Student: The target is the Stress-response A/B barrel domain-containing protein from Micrococcales: MSLRHIVLWRLDADDADTRALHAEELRTRLEGLQDVIPEIDSIQVGPNVAFPGANWDVALVSEFADAEALERYIVHPAHQEVVEFVRSVTKDRAAIDVPL

The starting binder is a nanobody, numbered sequentially along its chain: EVQLLESGGGEVQPGGSLRLSCAASGFTFGDYPMSWYRQAPGKQREWVSTIAILGFIGYAESVKGRFTISRDNAKNTLYLQMSSLRAEDTAVYYCAKENYGYGGPVSIADIDYWGQGTLVTVKP

In silico complex, binder last:
């Protein structure tokens, strides 16, 4: 069963310029995984543009052919390198996997 | 509350073997990916291996072929069998509960999911 993997983050930095830089680097690093992890059917990352403070800061929306493809993505060394960066710039995470 | 307790570290000669264990409690162990990380003196913490919910496994290139991750969901225990140890494997090894939970709610307390660590020293 195809699934959509959605992740939300809150950024750790307080100042607007640093927050914007970290959000852009999250986008670049995460979207770049599509070049090296064939299991990713689609991936888009973007910053929140409405209701700051109330909403989460950055979202990832991605699609995988099934749960096995998602797990291969999770354990891929390239993904693990990006996760280390994600943890260094975020303070909170939520995720859901929904059927397509 | 989540607790992770690593054990099995010690001193070994080059080429030797050790088995690390991580006793887990405070969550449904089989519902989450579990990982090993390590931190050598003066270096940043680095990923070693992950075992995911369906059993897919990843290894860092530096340990592939020498280390084997496994889990026993009945005992709530994560393992790392290390063999052909080298001086560069000297580090504190940490067990981690990953947030890439499949099919369930995601915990927001990631930094509390690291154990105290267990020291592995490979003599020169």
């Amino acid at each position: 069963m195809s699934l959509r993997h959605i992740v939300l983050w809150r950024l750790d930095a307080d100042d607007a310029d640093t927050r914007a830089l970290h959000a852009e680097e999250l986008r670049t690093r995460l979207e770049g995984l599509q070049d090296v992890i064939p299991e990713i059917d689609s991936i888009q990352v973007g910053p929140n543009v409405a209701f700051p403070g109330a909403n989460w800061d950055v979202a990832l929306v991605s699609e995988f052919a099934d749960a096995e493809a998602l797990e291969r993505y999770i354990v891929h060394p390239a993904h693990q390198e990006v996760v280390e960066f994600v943890r260094s710039v975020t303070k909170d995470r939520a995720a859901i996997d929904v059927p397509l | 509350e989540v607790q992770l307790l690593e054990s099995g570290g010690g001193e070994v000669q080059p080429g030797g073997s050790l088995r690390l264990s991580c006793a887990a409690s405070g969550f449904t162990f089989g519902d989450y990916p579990m990982s090993w990380y390590r931190q050598a003196p003066g270096k940043q913490r680095e990923w070693v291996s992950t075992i995911a919910i369906l059993g897919f496994i990843g290894y860092a290139e530096s340990v592939k072929g020498r280390f084997t991750i496994s889990r026993d969901n009945a005992k709530n225990t994560l393992y790392l069998q290390m063999s052909s140890l080298r001086a560069e494997d000297t580090a504190v090894y940490y067990c981690a509960k990953e947030n890439y939970g499949y099919g369930g709610p995601v915990s927001i307390a990631d930094i509390d999911y690291w154990g105290q660590g267990t020291l592995v020293t490979v003599k020169p």

Tutor: All structures and outcomes here are computed predictions, with no binding measured.

Student: Does L54G in the binder sacrifice binding strength?

Tutor: Yes, a great deal of predicted strength. L54, in CDR2, rests against target A67, E68 and E71, and its backbone hydrogen-bonds to E71. With glycine there is no reliable pose, perhaps because it removes that packing and loosens the loop.

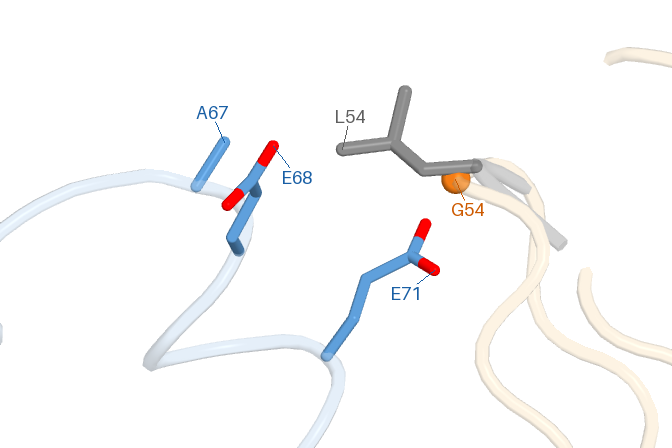
L54G laid onto the earlier pose, with the old side chain gray, the new residue orange and target A67, E68 and E71 blue. These views use one predicted model apiece and draw its polar contacts as dashes; the text counts only contacts that most of the models share.

Student: Does the A52Y+S107D candidate bind more tightly than the starting design?

Tutor: No, far less tightly, by prediction. Binder A52 sits against target E71, while S107 in CDR3 grazes target R93. The candidate cannot be placed confidently. Tyrosine may be too large for the space, but either substitution could be responsible.

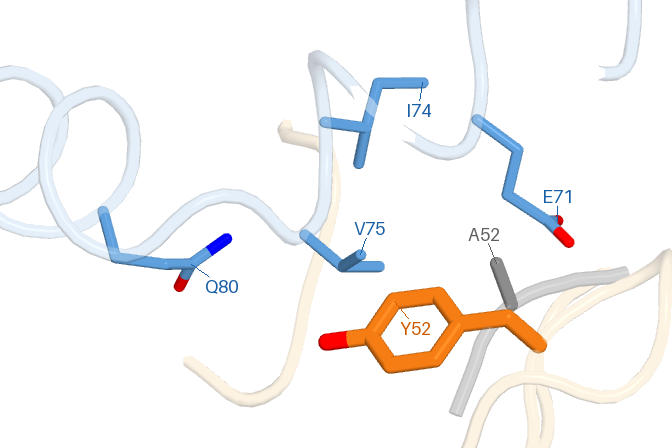
A52Y with target E71, I74, V75 and Q80.

Student: If we introduce G58P, should we expect the binder to improve?

Tutor: No, expect a steep decline. G58 in the binder's CDR2 just brushes target V75, and proline leaves no dependable pose. Its ring adds bulk and restricts the backbone, either of which might disturb the fit.

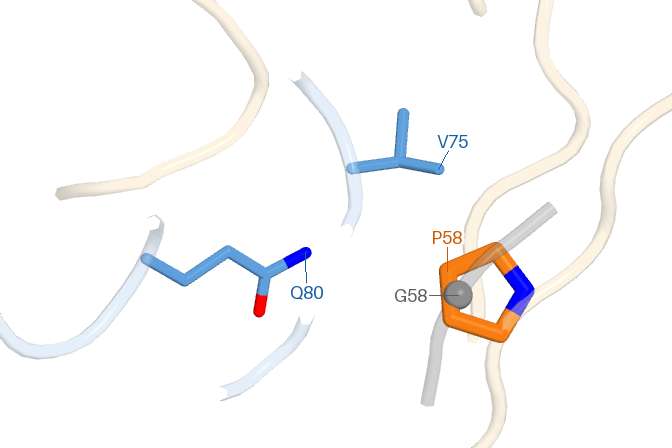
G58P with target V75 and Q80.

Student: Does T50L+Y102W sacrifice binding strength?

Tutor: Yes, predicted strength falls. Binder T50 lies against target V75, and binder Y102 against target L70. Both replacements are larger and might crowd these hydrophobic contacts, but the new pose is uncertain and their effects cannot be separated.

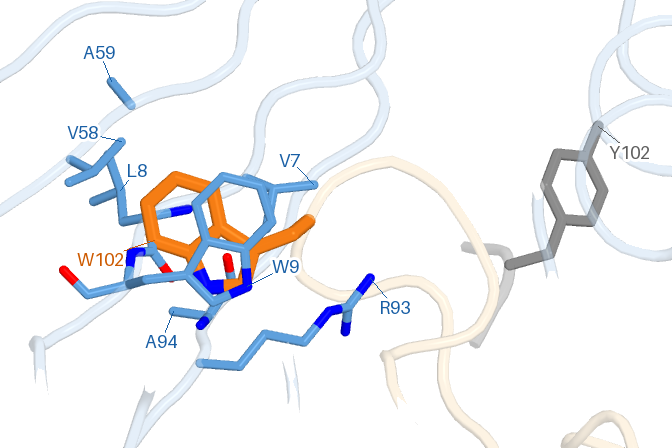
Y102W laid onto the earlier pose, with target residues including W9, R93 and A94.

Student: Does T50Y bind more tightly than the starting design?

Tutor: No, it is modelled as binding far less tightly. Threonine fits against target V75, whereas tyrosine yields no convincing complex. Together with the leucine candidate, this suggests limited room at binder position 50.

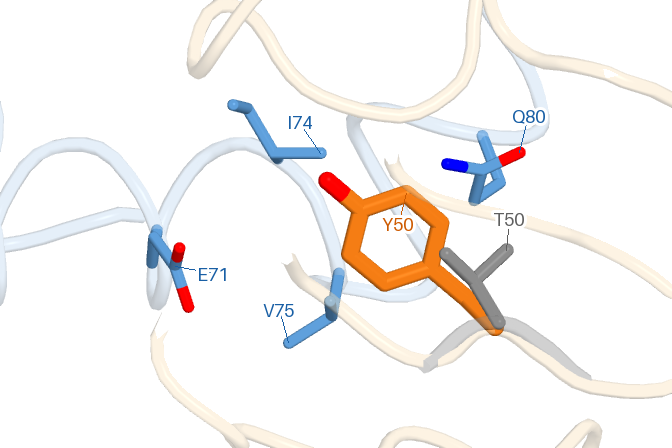
T50Y laid onto the earlier pose, with target E71, I74, V75 and Q80.

Student: Should we expect I111D to improve the binder?

Tutor: Yes, improvement is expected, and this becomes the working design. Neither isoleucine nor aspartate at this CDR3 position contacts the target steadily here, although binder Y100 gains a hydrogen bond to target Q80. The effect may be indirect; local contacts do not explain it.

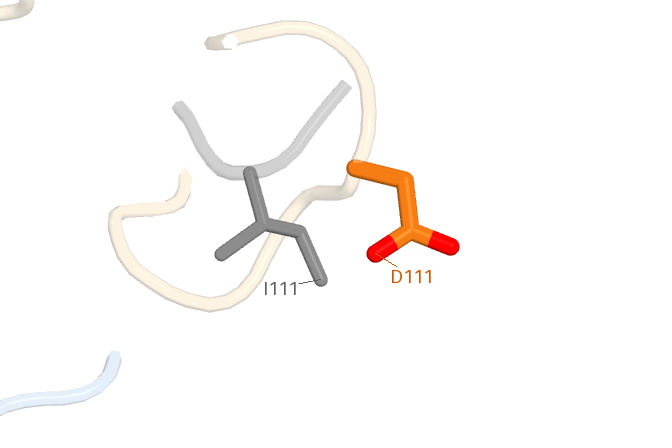
I111D, with no target residue close enough to draw.

Student: Does adding P105G sacrifice binding strength?

Tutor: No, predicted strength is preserved, though without a gain the working design keeps proline. It skims target R93 and A94, and glycine skims A94 and A95. Such light contact may leave little to lose.

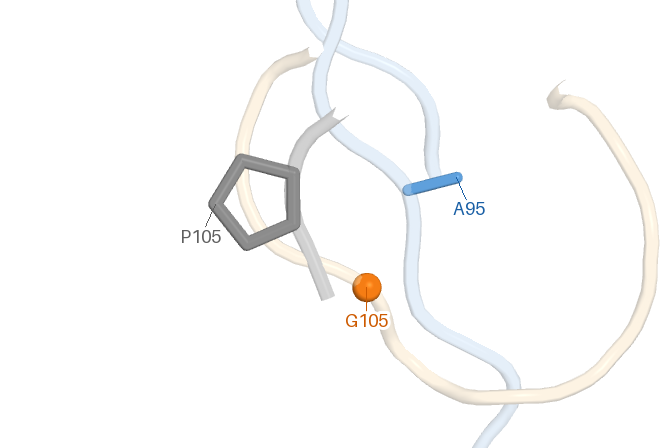
P105G near target A95, with the old binder laid onto the new pose.

Student: Does G58L bind more tightly than the working design?

Tutor: No, far less tightly in the prediction. Glycine's faint contact with target V75 gives way to an unreliable pose. Leucine normally suits a valine neighbour, so the trouble may be space or backbone shape.

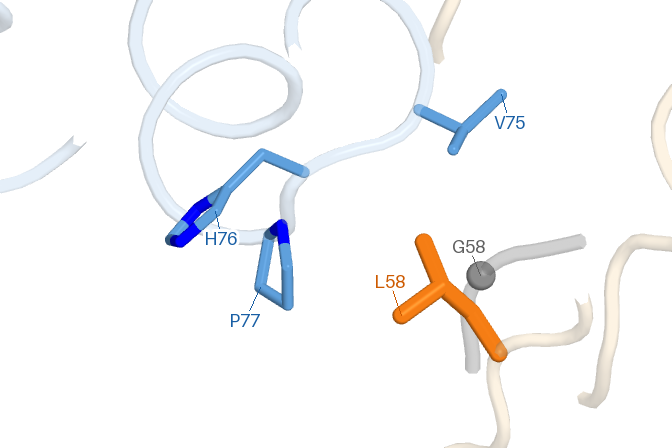
G58L with target V75, H76 and P77.

Student: If we introduce E98D, should we expect an improvement?

Tutor: No, expect no meaningful change, so E98 stays. The shorter acid retains the salt bridge to target R87. Elsewhere, binder Y100 gains a hydrogen bond to target W9 but stops packing against I74. A backbone hydrogen bond to target R93 passes from binder N99 to Y102, and binder W47 loses its hydrogen bond to target Q80. These changes may offset each other.

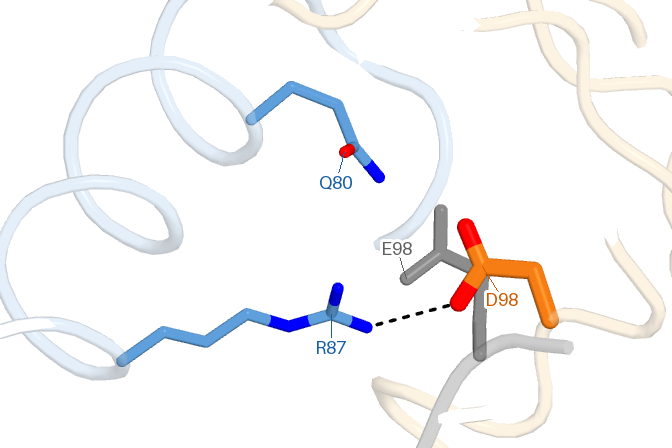
E98D with target Q80 and R87.

Student: Does E98S+I108E sacrifice binding strength?

Tutor: No, computed strength holds, and the working design is unchanged. Serine replaces the salt bridge to target R87 with a hydrogen bond, while position 108 loses its slight contact with target K91 and D92. Binder Y100 lets go of target I74 and Q80, but new backbone hydrogen bonds, from binder Y102 to target R93 and binder G104 to target A95, may compensate.

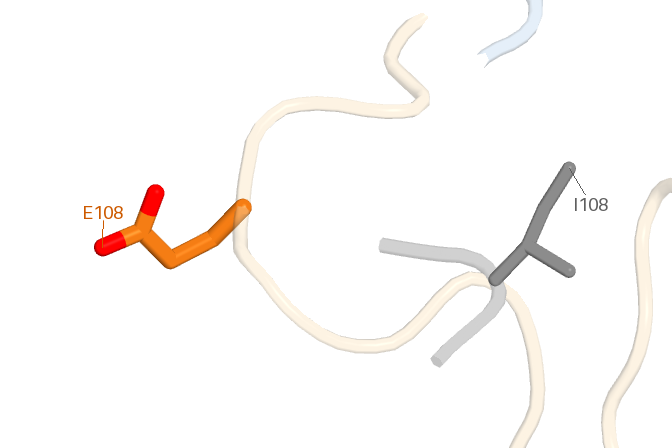
I108E, with the old binder laid onto the new pose and no target residue close enough to draw.

Student: Does N99D bind more tightly than the working design?

Tutor: No, about as tightly by prediction, so it is not kept. The backbone hydrogen bond to target R93 fades to a light touch, the pose shifts, and binder Y100 loses its contacts with target Q80 and V83. The contacts do not explain why this costs so little.

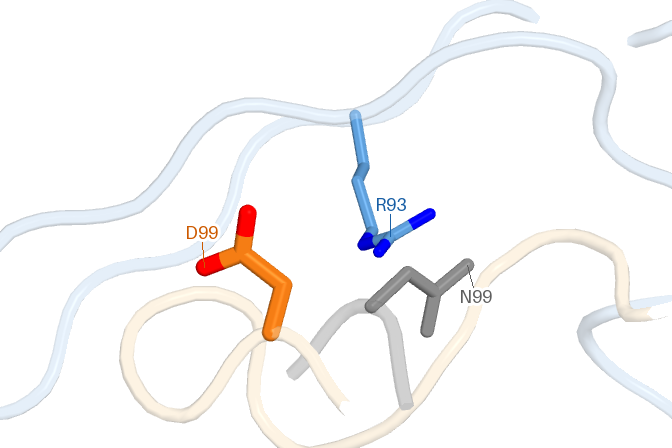
N99D with target R93.

Student: Should we expect P105G+S107N to improve the binder?

Tutor: No, expect much the same, and neither is carried forward. G105 only grazes target A95, and N107 lacks serine's faint contact with target D92. Binder Y100 trades target Q80 and V83 for L70, suggesting that CDR3 has several comparable ways to settle.

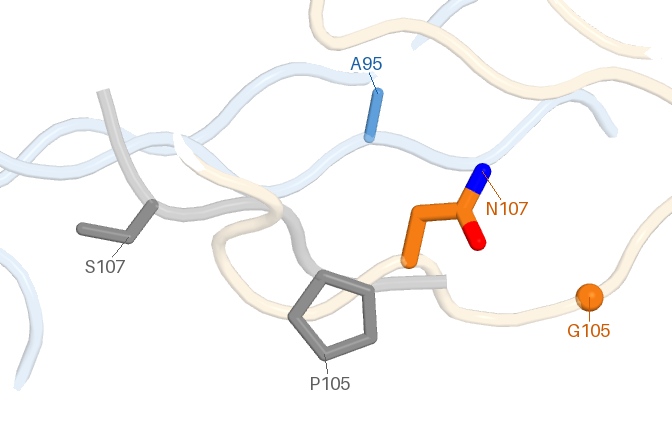
P105G+S107N with target A95, the old binder laid onto the new pose.

Student: Does L54R sacrifice binding strength?

Tutor: Yes, predicted strength drops. Arginine keeps the packing and backbone hydrogen bond with target E71, but loses leucine's contact with A67. Hydrogen bonds from binder I53 to target E71 and binder Y100 to target Q80 also disappear. Despite the nearby acids, this spot seems to prefer a hydrophobic side chain to a positive charge.

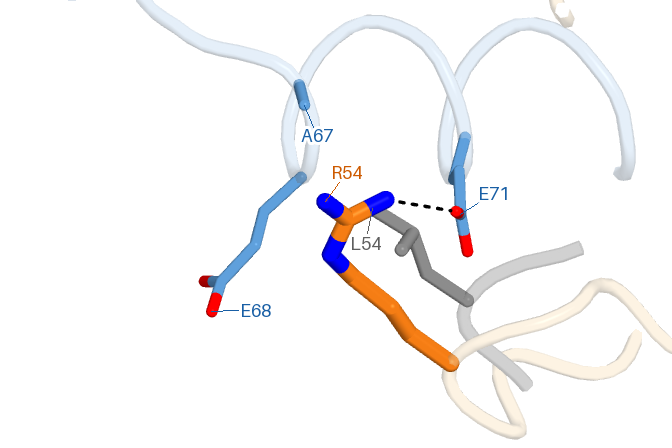
L54R with target A67, E68 and E71.

Student: Does F56P+D112R bind more tightly than the working design?

Tutor: Yes, tighter binding is predicted, and both join I111D in the working design. Proline covers target E68, E71 and R72 as phenylalanine does, though without the backbone hydrogen bond to E71. D112 has no steady contact, whereas R112 lies against target R87 despite their like charges. Hydrogen bonds from binder Y37 to target R87 and binder Y100 to target Q80 are lost. Proline might stiffen CDR2, and arginines can stack, but neither substitution can be credited alone.

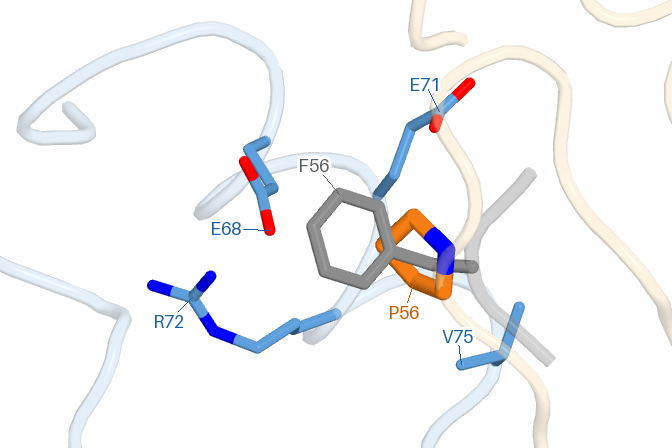
F56P with target E68, E71, R72 and V75.

Student: If we introduce A52V+G103N, should we expect an improvement?

Tutor: No, expect a large decline. Valine meets target E71 just as alanine does, but binder P56 loses its packing against target E68. Position 103 has no steady contact before or after. Branched valine may nudge CDR2 aside, or losing glycine may strain CDR3.

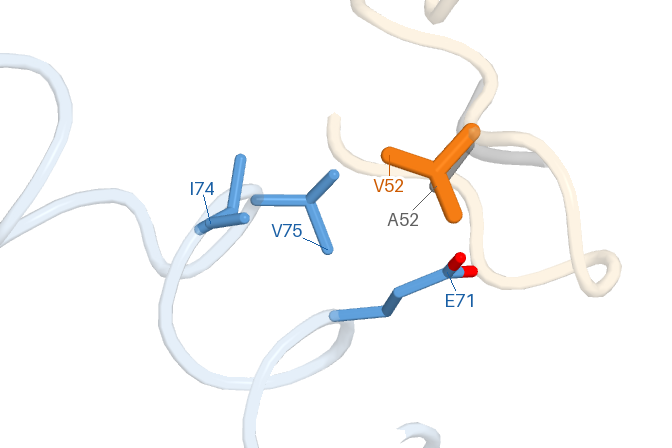
A52V with target E71, I74 and V75.

Student: Does G58F sacrifice binding strength?

Tutor: Yes, the predicted loss is large. Where glycine lightly touches target V75, phenylalanine leaves no trustworthy pose. As with proline and leucine, there may simply be no room beside the target helix.

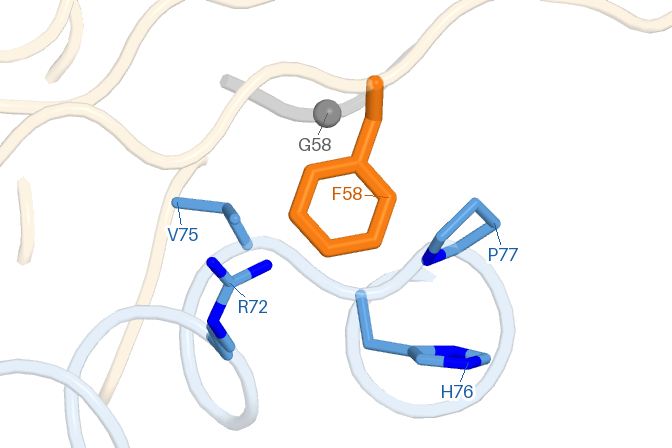
G58F with target R72, V75, H76 and P77.

Student: Does A52S+G103N bind more tightly than the working design?

Tutor: No, less tightly, as modelled. Serine keeps alanine's contact with target E71, N103 now brushes target D97, and binder I108 gains packing against target R87, so the contacts do not explain the decline. It is milder than with A52V+G103N, suggesting that position 52 tolerates serine better than valine. The effect of G103N alone remains unknown.

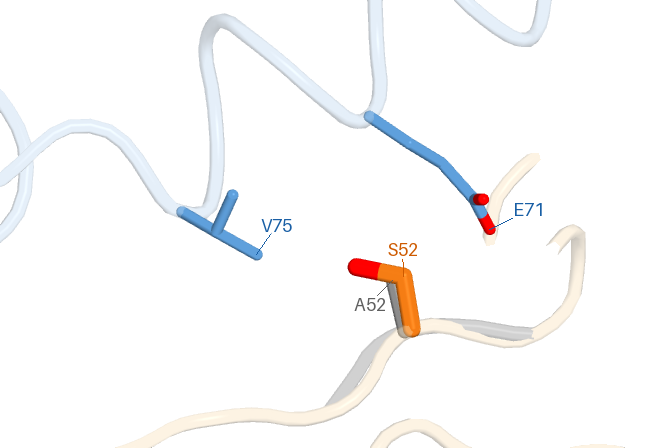
A52S with target E71 and V75.

Student: Should we expect P33I to improve the binder?

Tutor: Yes, improvement is expected, and it enters the working design. P33 in CDR1 has no steady contact, while isoleucine reaches target I74, plausibly adding a useful hydrophobic pairing. CDR3 gains too: binder G103 forms a backbone-to-backbone hydrogen bond with target A95, and binder P105 and I108 settle against target W56 and R87, respectively.

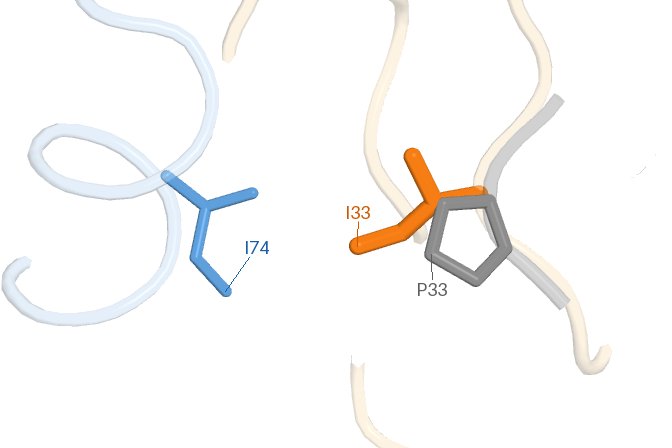
P33I with target I74.

Student: Does G58K sacrifice binding strength?

Tutor: Yes, predicted strength falls sharply. Replacing the glycine that grazes target V75 again leaves the pose uncertain. Flexible, charged lysine fares like proline, leucine and phenylalanine, which points to a need for glycine's small size or backbone freedom.

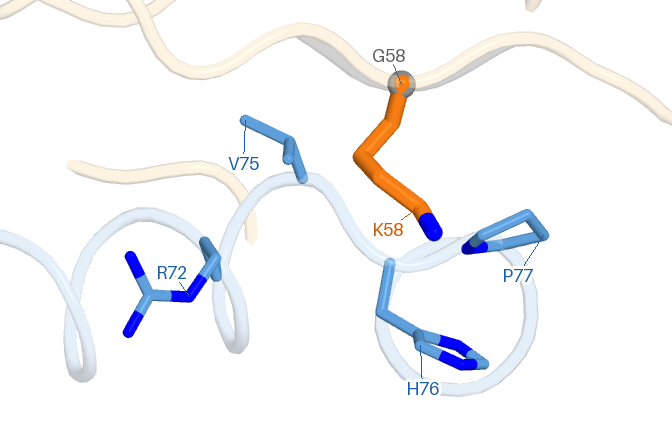
G58K laid onto the earlier pose, with target R72, V75, H76 and P77.

Student: Which design comes out best overall?

Tutor: The one carrying P33I+F56P+I111D+D112R, which is predicted to be far better than the start and has a confidently modelled interface: EVQLLESGGGEVQPGGSLRLSCAASGFTFGDYIMSWYRQAPGKQREWVSTIAILGPIGYAESVKGRFTISRDNAKNTLYLQMSSLRAEDTAVYYCAKENYGYGGPVSIADDRYWGQGTLVTVKP

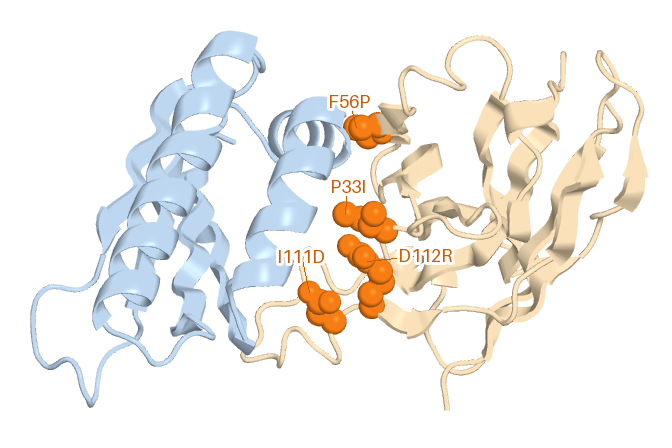
The final complex, with the target pale blue, the binder pale orange and the side chains of P33I+F56P+I111D+D112R as orange spheres.

Student: What does this target want from a binder?

Tutor: The predictions favor a close fit along its helices. Binder I33 and Y100 cover target I74, binder T50 meets target V75, and the framework's aromatic W47 rests on target P77 and Q80. In CDR2, small A52, hydrophobic L54 and P56 gather around target E71, which also hydrogen-bonds to the backbones of binder I53 and L54.

Along the target's strands, they favor backbone pairing, with binder G103, V106 and I108 bonded to target A95, R93 and K91, respectively. Charged partners suit the neighbouring helix: in the final model, binder D111 forms a salt bridge with target R87, and binder R112 with target E84.

The substitutions tried at binder positions 98, 99 and 105 make little difference where they are tested. CDR2 looks much less forgiving, so the predictions favor keeping glycine at 58 and leucine at 54, and avoiding larger side chains at 50 and probably 52.